A tryptophan on a helix, surrounded by arginines and a lysine, marked the binding site on the target, a DUF6898 domain-containing protein from Rhodospirillaceae. The binder was an antibody Fv. Nothing here was measured experimentally: all structures and binding effects were computed.

Target sequence: MARHQDPQPDTVLFEFVYQGAFVRVSAIDPQTNTEVRMVGDPNLSRESLKAAALRKLIWVMRRDGKLR

Starting design: VH: EVQLVESGGGLVKPGGSLRLSCAASGYSIIFGNIHWVRQAPGKGLEWIGYIDPDEDDIHYNEKFKTRFTISVDKAKNSAYLQMNSLRAEDTAVYYCTRGSYAHLAFDYWGQGTLVTVSS VL: DIQMTQSPSSLSASVGDRVTITCRASEDIDDELAWYQQKPGKVPKLLIYDADKLQTGVPSRFSGTGSGTDYTLTISSLQPEDVATYFCQQQWLLPFTFGQGTKLEIK

Backbone model:
Amino acid sequence: MARHQDPQPDTVLFEFVYQGAFVRVSAIDPQTNTEVRMVGDPNLSRESLKAAALRKLIWVMRRDGKLR
Amino acid sequence: EVQLVESGGGLVKPGGSLRLSCAASGYSIIFGNIHWVRQAPGKGLEWIGYIDPDEDDIHYNEKFKTRFTISVDKAKNSAYLQMNSLRAEDTAVYYCTRGSYAHLAFDYWGQGTLVTVSS
Amino acid sequence: DIQMTQSPSSLSASVGDRVTITCRASEDIDDELAWYQQKPGKVPKLLIYDADKLQTGVPSRFSGTGSGTDYTLTISSLQPEDVATYFCQQQWLLPFTFGQGTKLEIK
Repeated sequence: MARHQDPQPDTVLFEFVYQGAFVRVSAIDPQTNTEVRMVGDPNLSRESLKAAALRKLIWVMRRDGKLR
Repeated sequence: EVQLVESGGGLVKPGGSLRLSCAASGYSIIFGNIHWVRQAPGKGLEWIGYIDPDEDDIHYNEKFKTRFTISVDKAKNSAYLQMNSLRAEDTAVYYCTRGSYAHLAFDYWGQGTLVTVSS
Repeated sequence: DIQMTQSPSSLSASVGDRVTITCRASEDIDDELAWYQQKPGKVPKLLIYDADKLQTGVPSRFSGTGSGTDYTLTISSLQPEDVATYFCQQQWLLPFTFGQGTKLEIK
């Protein structure tokens, strides 16, 4: 069990850029300025896209030692 | 249909170099991570490293970091593993595999390419 | 590095048996665990992700359970085609690491 808090969806900034065959989703933790990007299926709901981007953000923050 | 195909394996002498290729088809490699994993004959699996092709973000198992280099050519929808200073213990089947952002597990694997390091 | 220890190293069972294979991580991996099947002469195949989620196309006789450091793969009714080596893998921290494998044979 991790002792650090993962960022919560309501504190994370999301950006969507639709580019035809794909959508680029950015997730930013403003407390650490950690930003990740991913490419998703534009036909998926924004909720599904946010969930995937958030999971990437949390994993990248753990990888980089930024979770407390 | 998603496919990954490794190539470039073969016999090489100790101290030599070899470049493996991983050609992806049925999807664009910017949608996920490409990992390299090896399996020595009759042995288990060992993770080498990965690249996130969209972000050009590369991470290695420290064991390989000084001798192996991962790269990508997005125009060819391909990833590469450059292996230098090869040793007998590097003899293995080398796989490329895809990780998803949803769960990170390796959902598609290539057929593997055999690298034999021997005098 | 997180060490993954599987047990048993090998086992033999009869068709129809319930088979369990365990995987212990050297530290809490918070369900970031996958199970793979490698049939003889074949490449690994994903069975279970996130400790208990069944990959698309995998028969429902396969299931995963566990939490923290202790995880289990179960085959509810062993079939002849399940002869393989099974590997667990953690995805919590780099480097990703695999268990040593469990070789399953039919009696």

Residues were numbered sequentially along each chain, without an antibody numbering scheme. Both chains gathered around the tryptophan, target W59, while acidic binder residues paired with target R55, K56 and R63. Heavy-chain CDR-H1 and CDR-H2 also reached the target's strands, which carried F22, R24, R37 and V39. Each candidate was built on the current lead and compared with it.

The first candidate carried heavy-chain H59D, replacing a CDR-H2 histidine that lay against target R63 and hydrogen-bonded to it. Predicted affinity for the target worsened. The aspartate hardly reached the arginine, and light-chain Q91 lost its backbone hydrogen bond to target W59. A complementary charge apparently could not make up for the histidine's reach and fit.

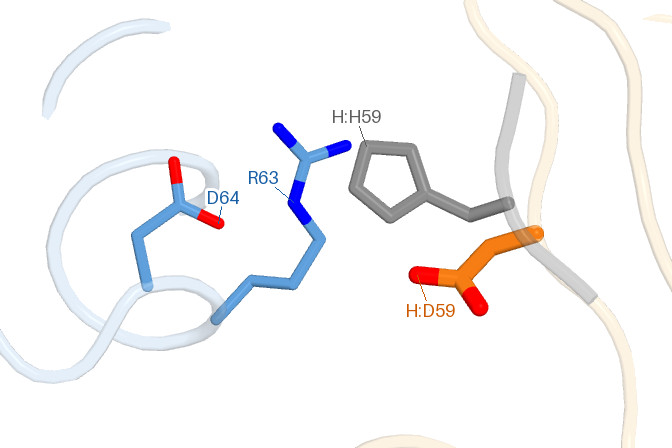
Heavy-chain H59D beside target R63 and D64, with the old side chain in gray, the new one in orange and target residues in blue. In every panel, a dashed line is a polar contact in that particular model; the text follows the consensus of the predictions, so the two can differ.

Heavy-chain E55Q/Y101K changed two partners of target K56. The glutamate had formed a salt bridge with it and bonded to the target R37 backbone; the tyrosine had hydrogen-bonded to it and rested against both it and target M38. The model indicated a weaker interface. The glutamine bonded to the target E35 backbone instead and the lysine met target V39, while several neighboring contacts vanished. Adding net positive charge probably suited this basic site poorly.

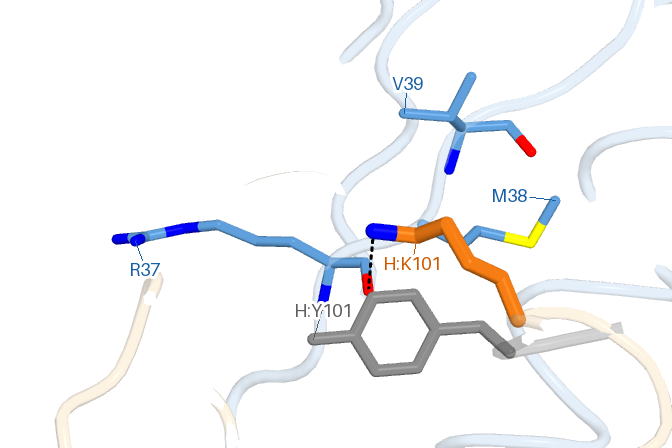
Heavy-chain Y101K near target R37, M38 and V39, with the old binder overlaid on the new pose.

Heavy-chain L104G/light-chain F96M altered two hydrophobic residues that touched target W59. The thing to know about this pair was that it greatly weakened the predicted interaction. Methionine still met the tryptophan, whereas glycine only grazed target R55. Removing the leucine from beside the indole ring was the likelier cause, though the substitutions were not separated.

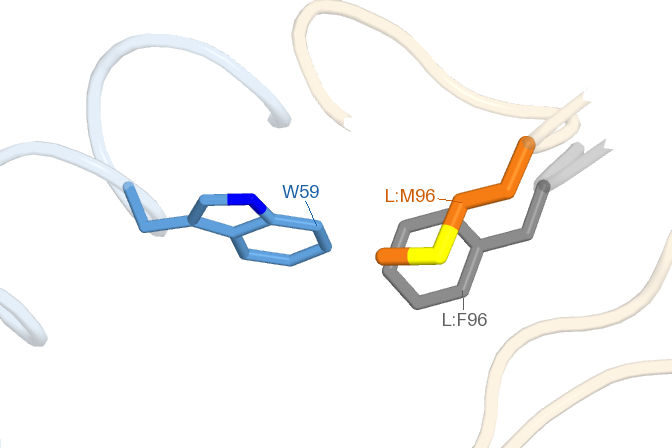
Light-chain F96M beside target W59.

Heavy-chain F31M/Y101L replaced two aromatics: the phenylalanine covering target F22, V39 and G40, and the tyrosine against target M38 and K56. As a result, predicted affinity was neither clearly gained nor lost, and the starting design remained the current lead. Methionine covered the same patch, heavy-chain S28 joined it at target F22, and leucine kept only the contact with target M38. Nonpolar bulk seemed able to stand in for both rings.

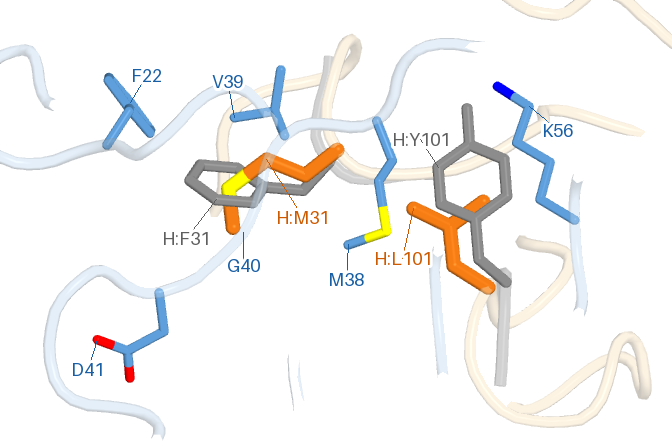
Heavy-chain F31M/Y101L with target F22, M38, V39, G40, D41 and K56.

Light-chain E32Y replaced a CDR-L1 glutamate that formed a salt bridge with target R55. After this substitution, computed affinity was higher, and the candidate became the current lead. The tyrosine gave up the bridge and leaned on target W59. Because light-chain D50 already paired with target R55, the glutamate may have been redundant, and shedding its charge could have mattered as much as adding a ring.

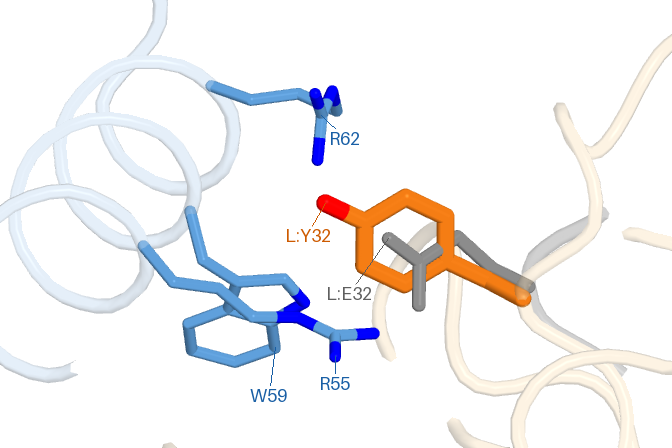
Light-chain E32Y near target R55, W59 and R62.

Heavy-chain F31M was then tried alone, again replacing the ring over target F22, V39 and G40. With it, the binder was predicted to rank alongside the current lead, and it was not kept. Methionine preserved those contacts and reached target D41, while heavy-chain S28 met target F22. A flexible hydrophobic chain appeared to fill the space about as well as a ring, with no evident benefit from the extra contacts.

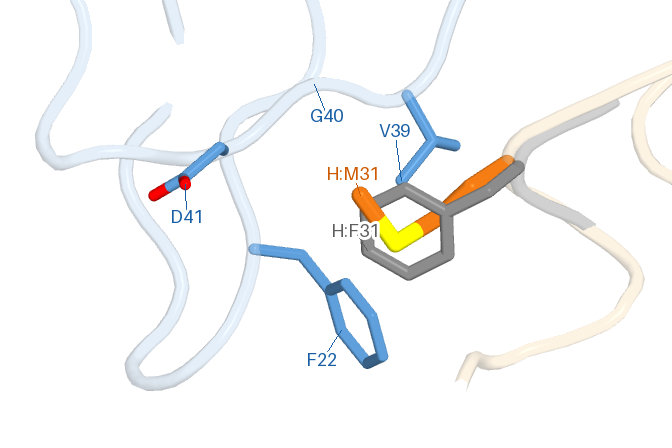
Heavy-chain F31M with target F22, V39, G40 and D41.

Heavy-chain D57T/light-chain L94I changed an aspartate that paired with target R63 and a leucine that lay against target W59 and R63. Modelled affinity worsened sharply. Threonine made no lasting contact, isoleucine only brushed the tryptophan, and light-chain Y32 and Q91 lost their hold on it too. The missing salt bridge and isoleucine's branch close to the backbone could each have contributed.

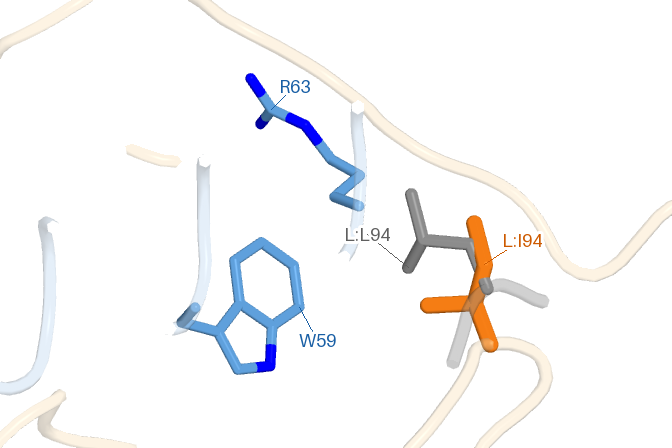
Light-chain L94I beside target W59 and R63.

Light-chain D50M/L93R replaced the aspartate bridging to target R55 and the leucine resting on target R62. According to the model, the interface became much weaker. Both new side chains scarcely met those arginines, and heavy-chain L104 came away from target W59. Removing an acid beside one arginine while adding a positive charge beside another plausibly spoiled the electrostatic match.

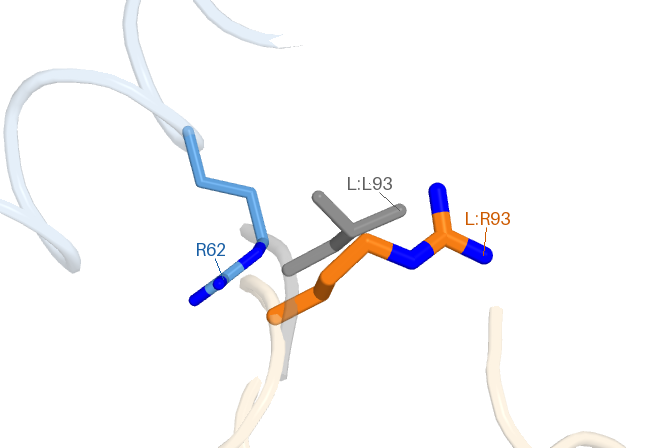
Light-chain L93R beside target R62.

Heavy-chain F31L/light-chain Y32P exchanged the phenylalanine over target F22, V39 and G40 and the tyrosine against target W59. The main finding was a much weaker predicted interaction. Leucine retained the strand contacts, but proline found no stable partner, and light-chain L94 also left the tryptophan. Looser packing there was one possible cause, although the contacts could not establish which substitution was responsible.

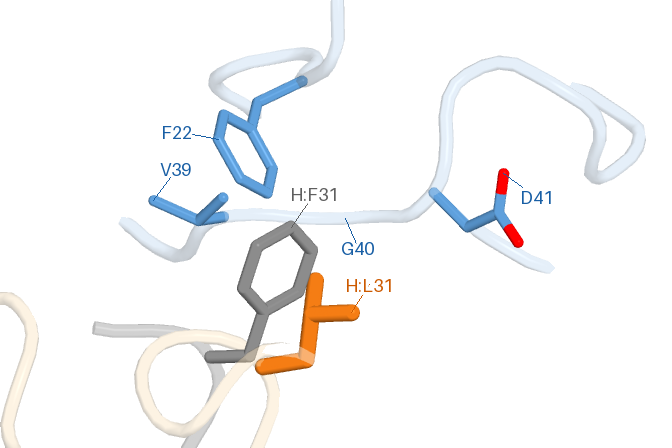
Heavy-chain F31L with target F22, V39, G40 and D41.

Heavy-chain F31I/light-chain F96L replaced the same CDR-H1 phenylalanine and the CDR-L3 phenylalanine that touched target W59. Little predicted affinity was gained or lost as a result, and the current lead stayed. Isoleucine held target F22 and V39, while the new leucine and light-chain Y32 and Q91 lost their contacts with the tryptophan. New packing by heavy-chain S28 on target F22 and heavy-chain L104 on target R55 may have compensated.

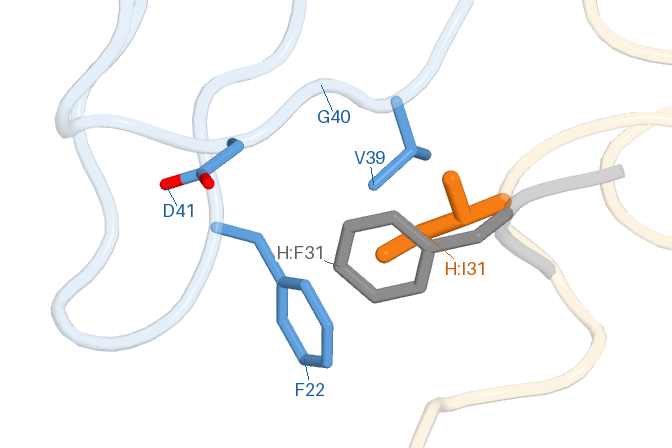
Heavy-chain F31I with target F22, V39, G40 and D41.

Heavy-chain F31G/H59I changed the ring over the target's strands and the histidine bonded to target R63. After these substitutions, expected affinity was far lower. Glycine made only glancing contact with target V39, isoleucine touched the arginine without a hydrogen bond, and light-chain Y32 and L94 slipped off target W59. Lost hydrophobic cover, the lost polar bond or both could have accounted for the drop.

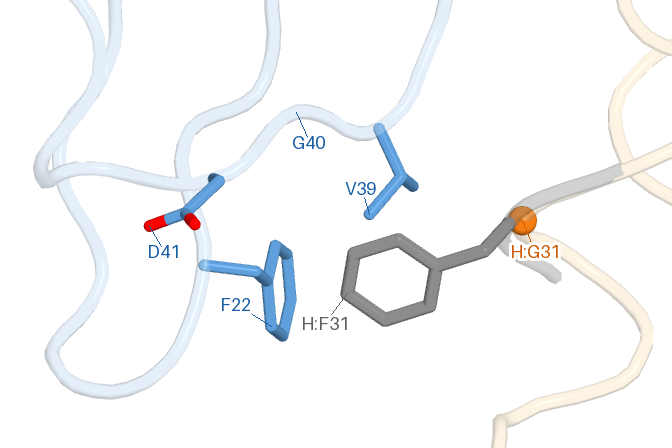
Heavy-chain F31G with target F22, V39, G40 and D41.

Heavy-chain F31D put an aspartate in place of the phenylalanine on target F22, V39 and G40. With it, the binder was predicted to rank far below the current lead. The aspartate hardly touched target V39, and neighboring heavy-chain I30 lost that contact as well. This single substitution suggested that the patch needed nonpolar cover, since a short, charged side chain is costly to pull out of water without a partner.

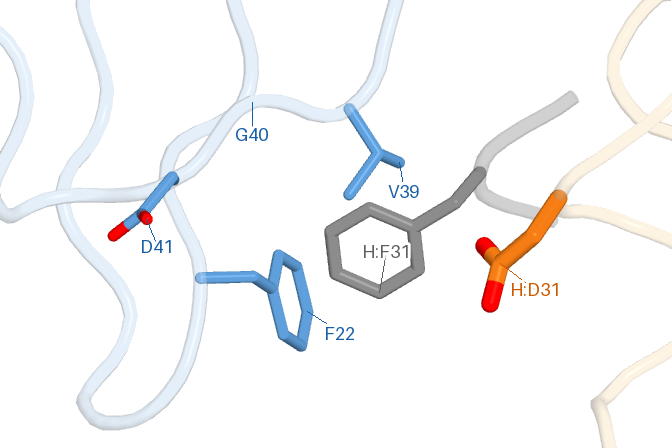
Heavy-chain F31D with target F22, V39, G40 and D41.

Heavy-chain D54E/light-chain F96L changed an aspartate paired with target R24 and the phenylalanine against target W59. Predicted affinity improved, and both substitutions entered the current lead. Glutamate, longer by a methylene group, bridged to both target R24 and R37, made a backbone hydrogen bond with the latter, and packed against it and target V39. Leucine only skimmed the tryptophan, light-chain Q91 lost its bond there, and light-chain Y32 shifted to target R62. The glutamate's reach was the likelier explanation, as the leucine had already appeared in a neutral pair, but neither was tested alone.

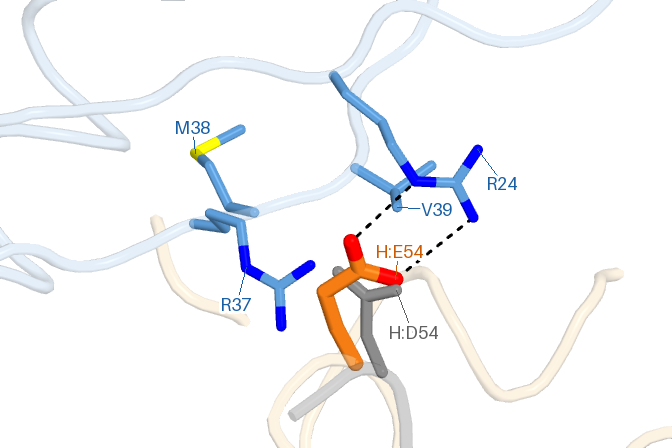
Heavy-chain D54E near target R24, R37, M38 and V39.

Heavy-chain F31M/light-chain Q91M replaced the phenylalanine on the strand patch and a glutamine that by then only grazed target W59 and R62. The model pointed to a stronger interface, and this candidate became the current lead. Heavy-chain M31 kept the patch covered, and light-chain M91 restored the backbone hydrogen bond to the tryptophan. Heavy-chain S28, Y101 and L104 gained packing on target F22, W59 and R55, respectively, while a few other contacts faded. Since heavy-chain F31M had been neutral on an earlier lead, the light-chain change may have helped by settling its loop; a backbone bond does not itself require methionine.

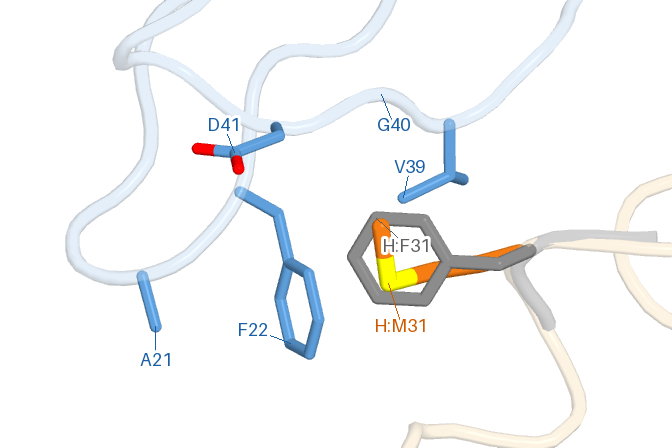
Heavy-chain F31M with target A21, F22, V39, G40 and D41.

Light-chain M91I placed a branched side chain at the position whose backbone bonded to target W59. The point to note was that it left the predicted interaction essentially unchanged, so methionine stayed. The bond survived, while heavy-chain Y101 traded the tryptophan for target M38 and a hydrogen bond to target K56. Either hydrophobic residue seemed able to support the backbone geometry.

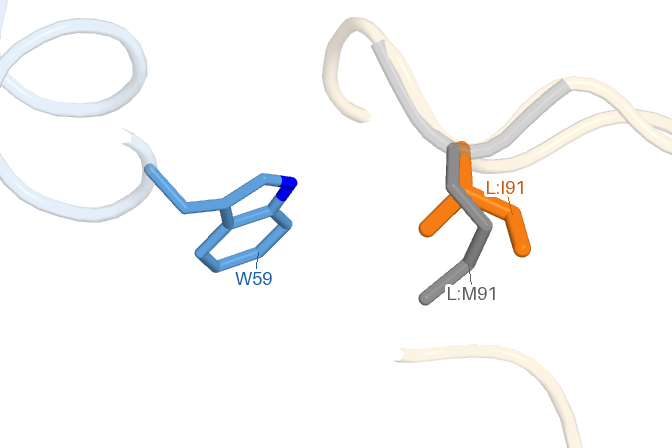
Light-chain M91I beside target W59.

Light-chain Y32P, now alone, replaced a tyrosine that in the current lead again rested on target W59. It resulted in no clear gain or loss of computed affinity and was not adopted. Proline made no persistent contact, so the ring looked dispensable here. The earlier drop with heavy-chain F31L/light-chain Y32P might therefore have reflected the leucine, the combination or the different background.

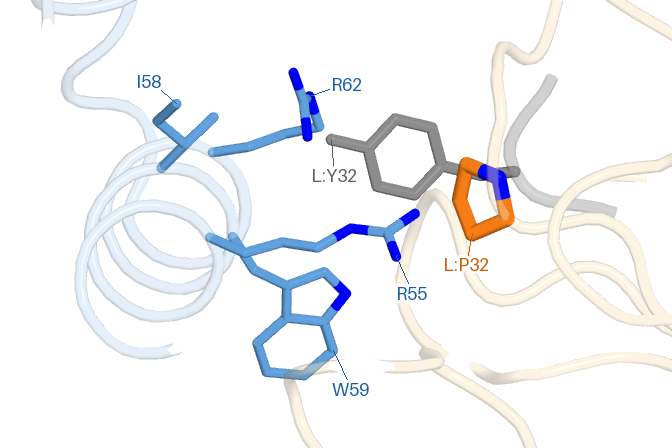
Light-chain Y32P near target R55, I58, W59 and R62.

Light-chain Y32V swapped the same tyrosine on target W59 for a small, branched residue. Afterward, predicted affinity was about the same, and tyrosine was retained. Valine also lacked a steady contact with the target. This supported the idea that light-chain E32Y had helped by removing the glutamate, although the surrounding interface had since changed.

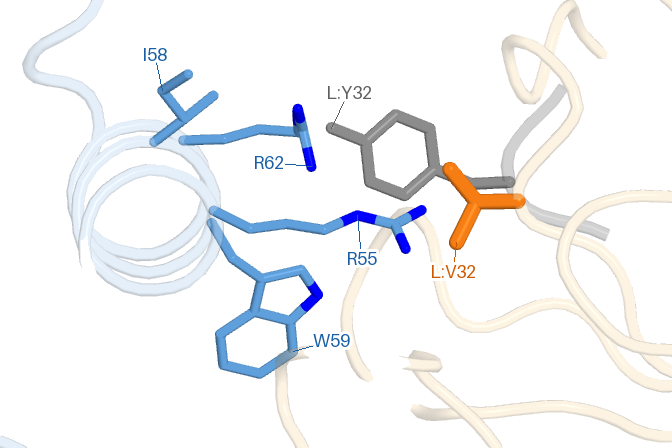
Light-chain Y32V near target R55, I58, W59 and R62.

Heavy-chain Y101D replaced the CDR-H3 tyrosine lying against target K56 and W59. With it, the binder was expected to rank level with the current lead, which stayed in place. The aspartate touched the lysine without forming a salt bridge, and heavy-chain E55 lost its own bridge to that residue. Another acid probably had little to offer a lysine already served by heavy-chain D52 and E55.

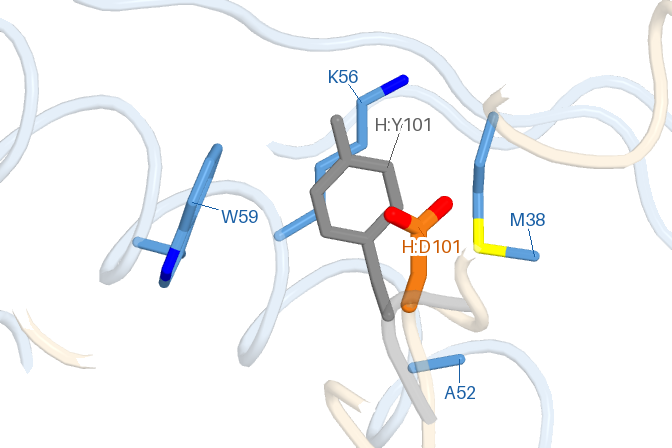
Heavy-chain Y101D near target M38, A52, K56 and W59.

The best design overall carried heavy-chain F31M/D54E and light-chain E32Y/Q91M/F96L. It was predicted to bind far better than the starting design, and its interface was modelled with confidence.

Final design: VH: EVQLVESGGGLVKPGGSLRLSCAASGYSIIMGNIHWVRQAPGKGLEWIGYIDPEEDDIHYNEKFKTRFTISVDKAKNSAYLQMNSLRAEDTAVYYCTRGSYAHLAFDYWGQGTLVTVSS VL: DIQMTQSPSSLSASVGDRVTITCRASEDIDDYLAWYQQKPGKVPKLLIYDADKLQTGVPSRFSGTGSGTDYTLTISSLQPEDVATYFCQQMWLLPLTFGQGTKLEIK

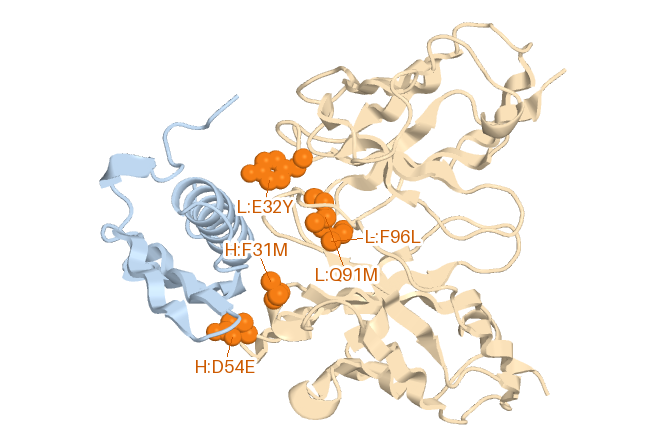
The whole final complex, with the target in pale blue, the binder in pale orange and side chains that differ from the start as orange spheres.

Taken together, the predictions favored hydrophobic packing around target W59 and well-placed acids facing the basic residues nearby. Heavy-chain Y50 and L104 and light-chain L94 lined the tryptophan, with methionine or isoleucine at light-chain position 91 supplying a backbone bond, while light-chain W92 and L93 lay along target R62. Light-chain D50 paired with target R55, heavy-chain D52 and E55 with target K56, and heavy-chain D57, aided by H59, with target R63. On the strands, the favored design had a glutamate at heavy-chain position 54, long enough to reach target R24 and R37, and a sizable nonpolar residue at heavy-chain position 31 over target F22 and V39.

Light-chain positions 32 and 96 and heavy-chain position 101 accepted some variety, depending on context. The predictions disfavored aspartate at heavy-chain positions 31 and 59, and preferred tyrosine to glutamate at light-chain position 32. They also went against paired substitutions that added positive charge, cut hydrophobic contacts down to glycine, or disturbed the partners of target R63.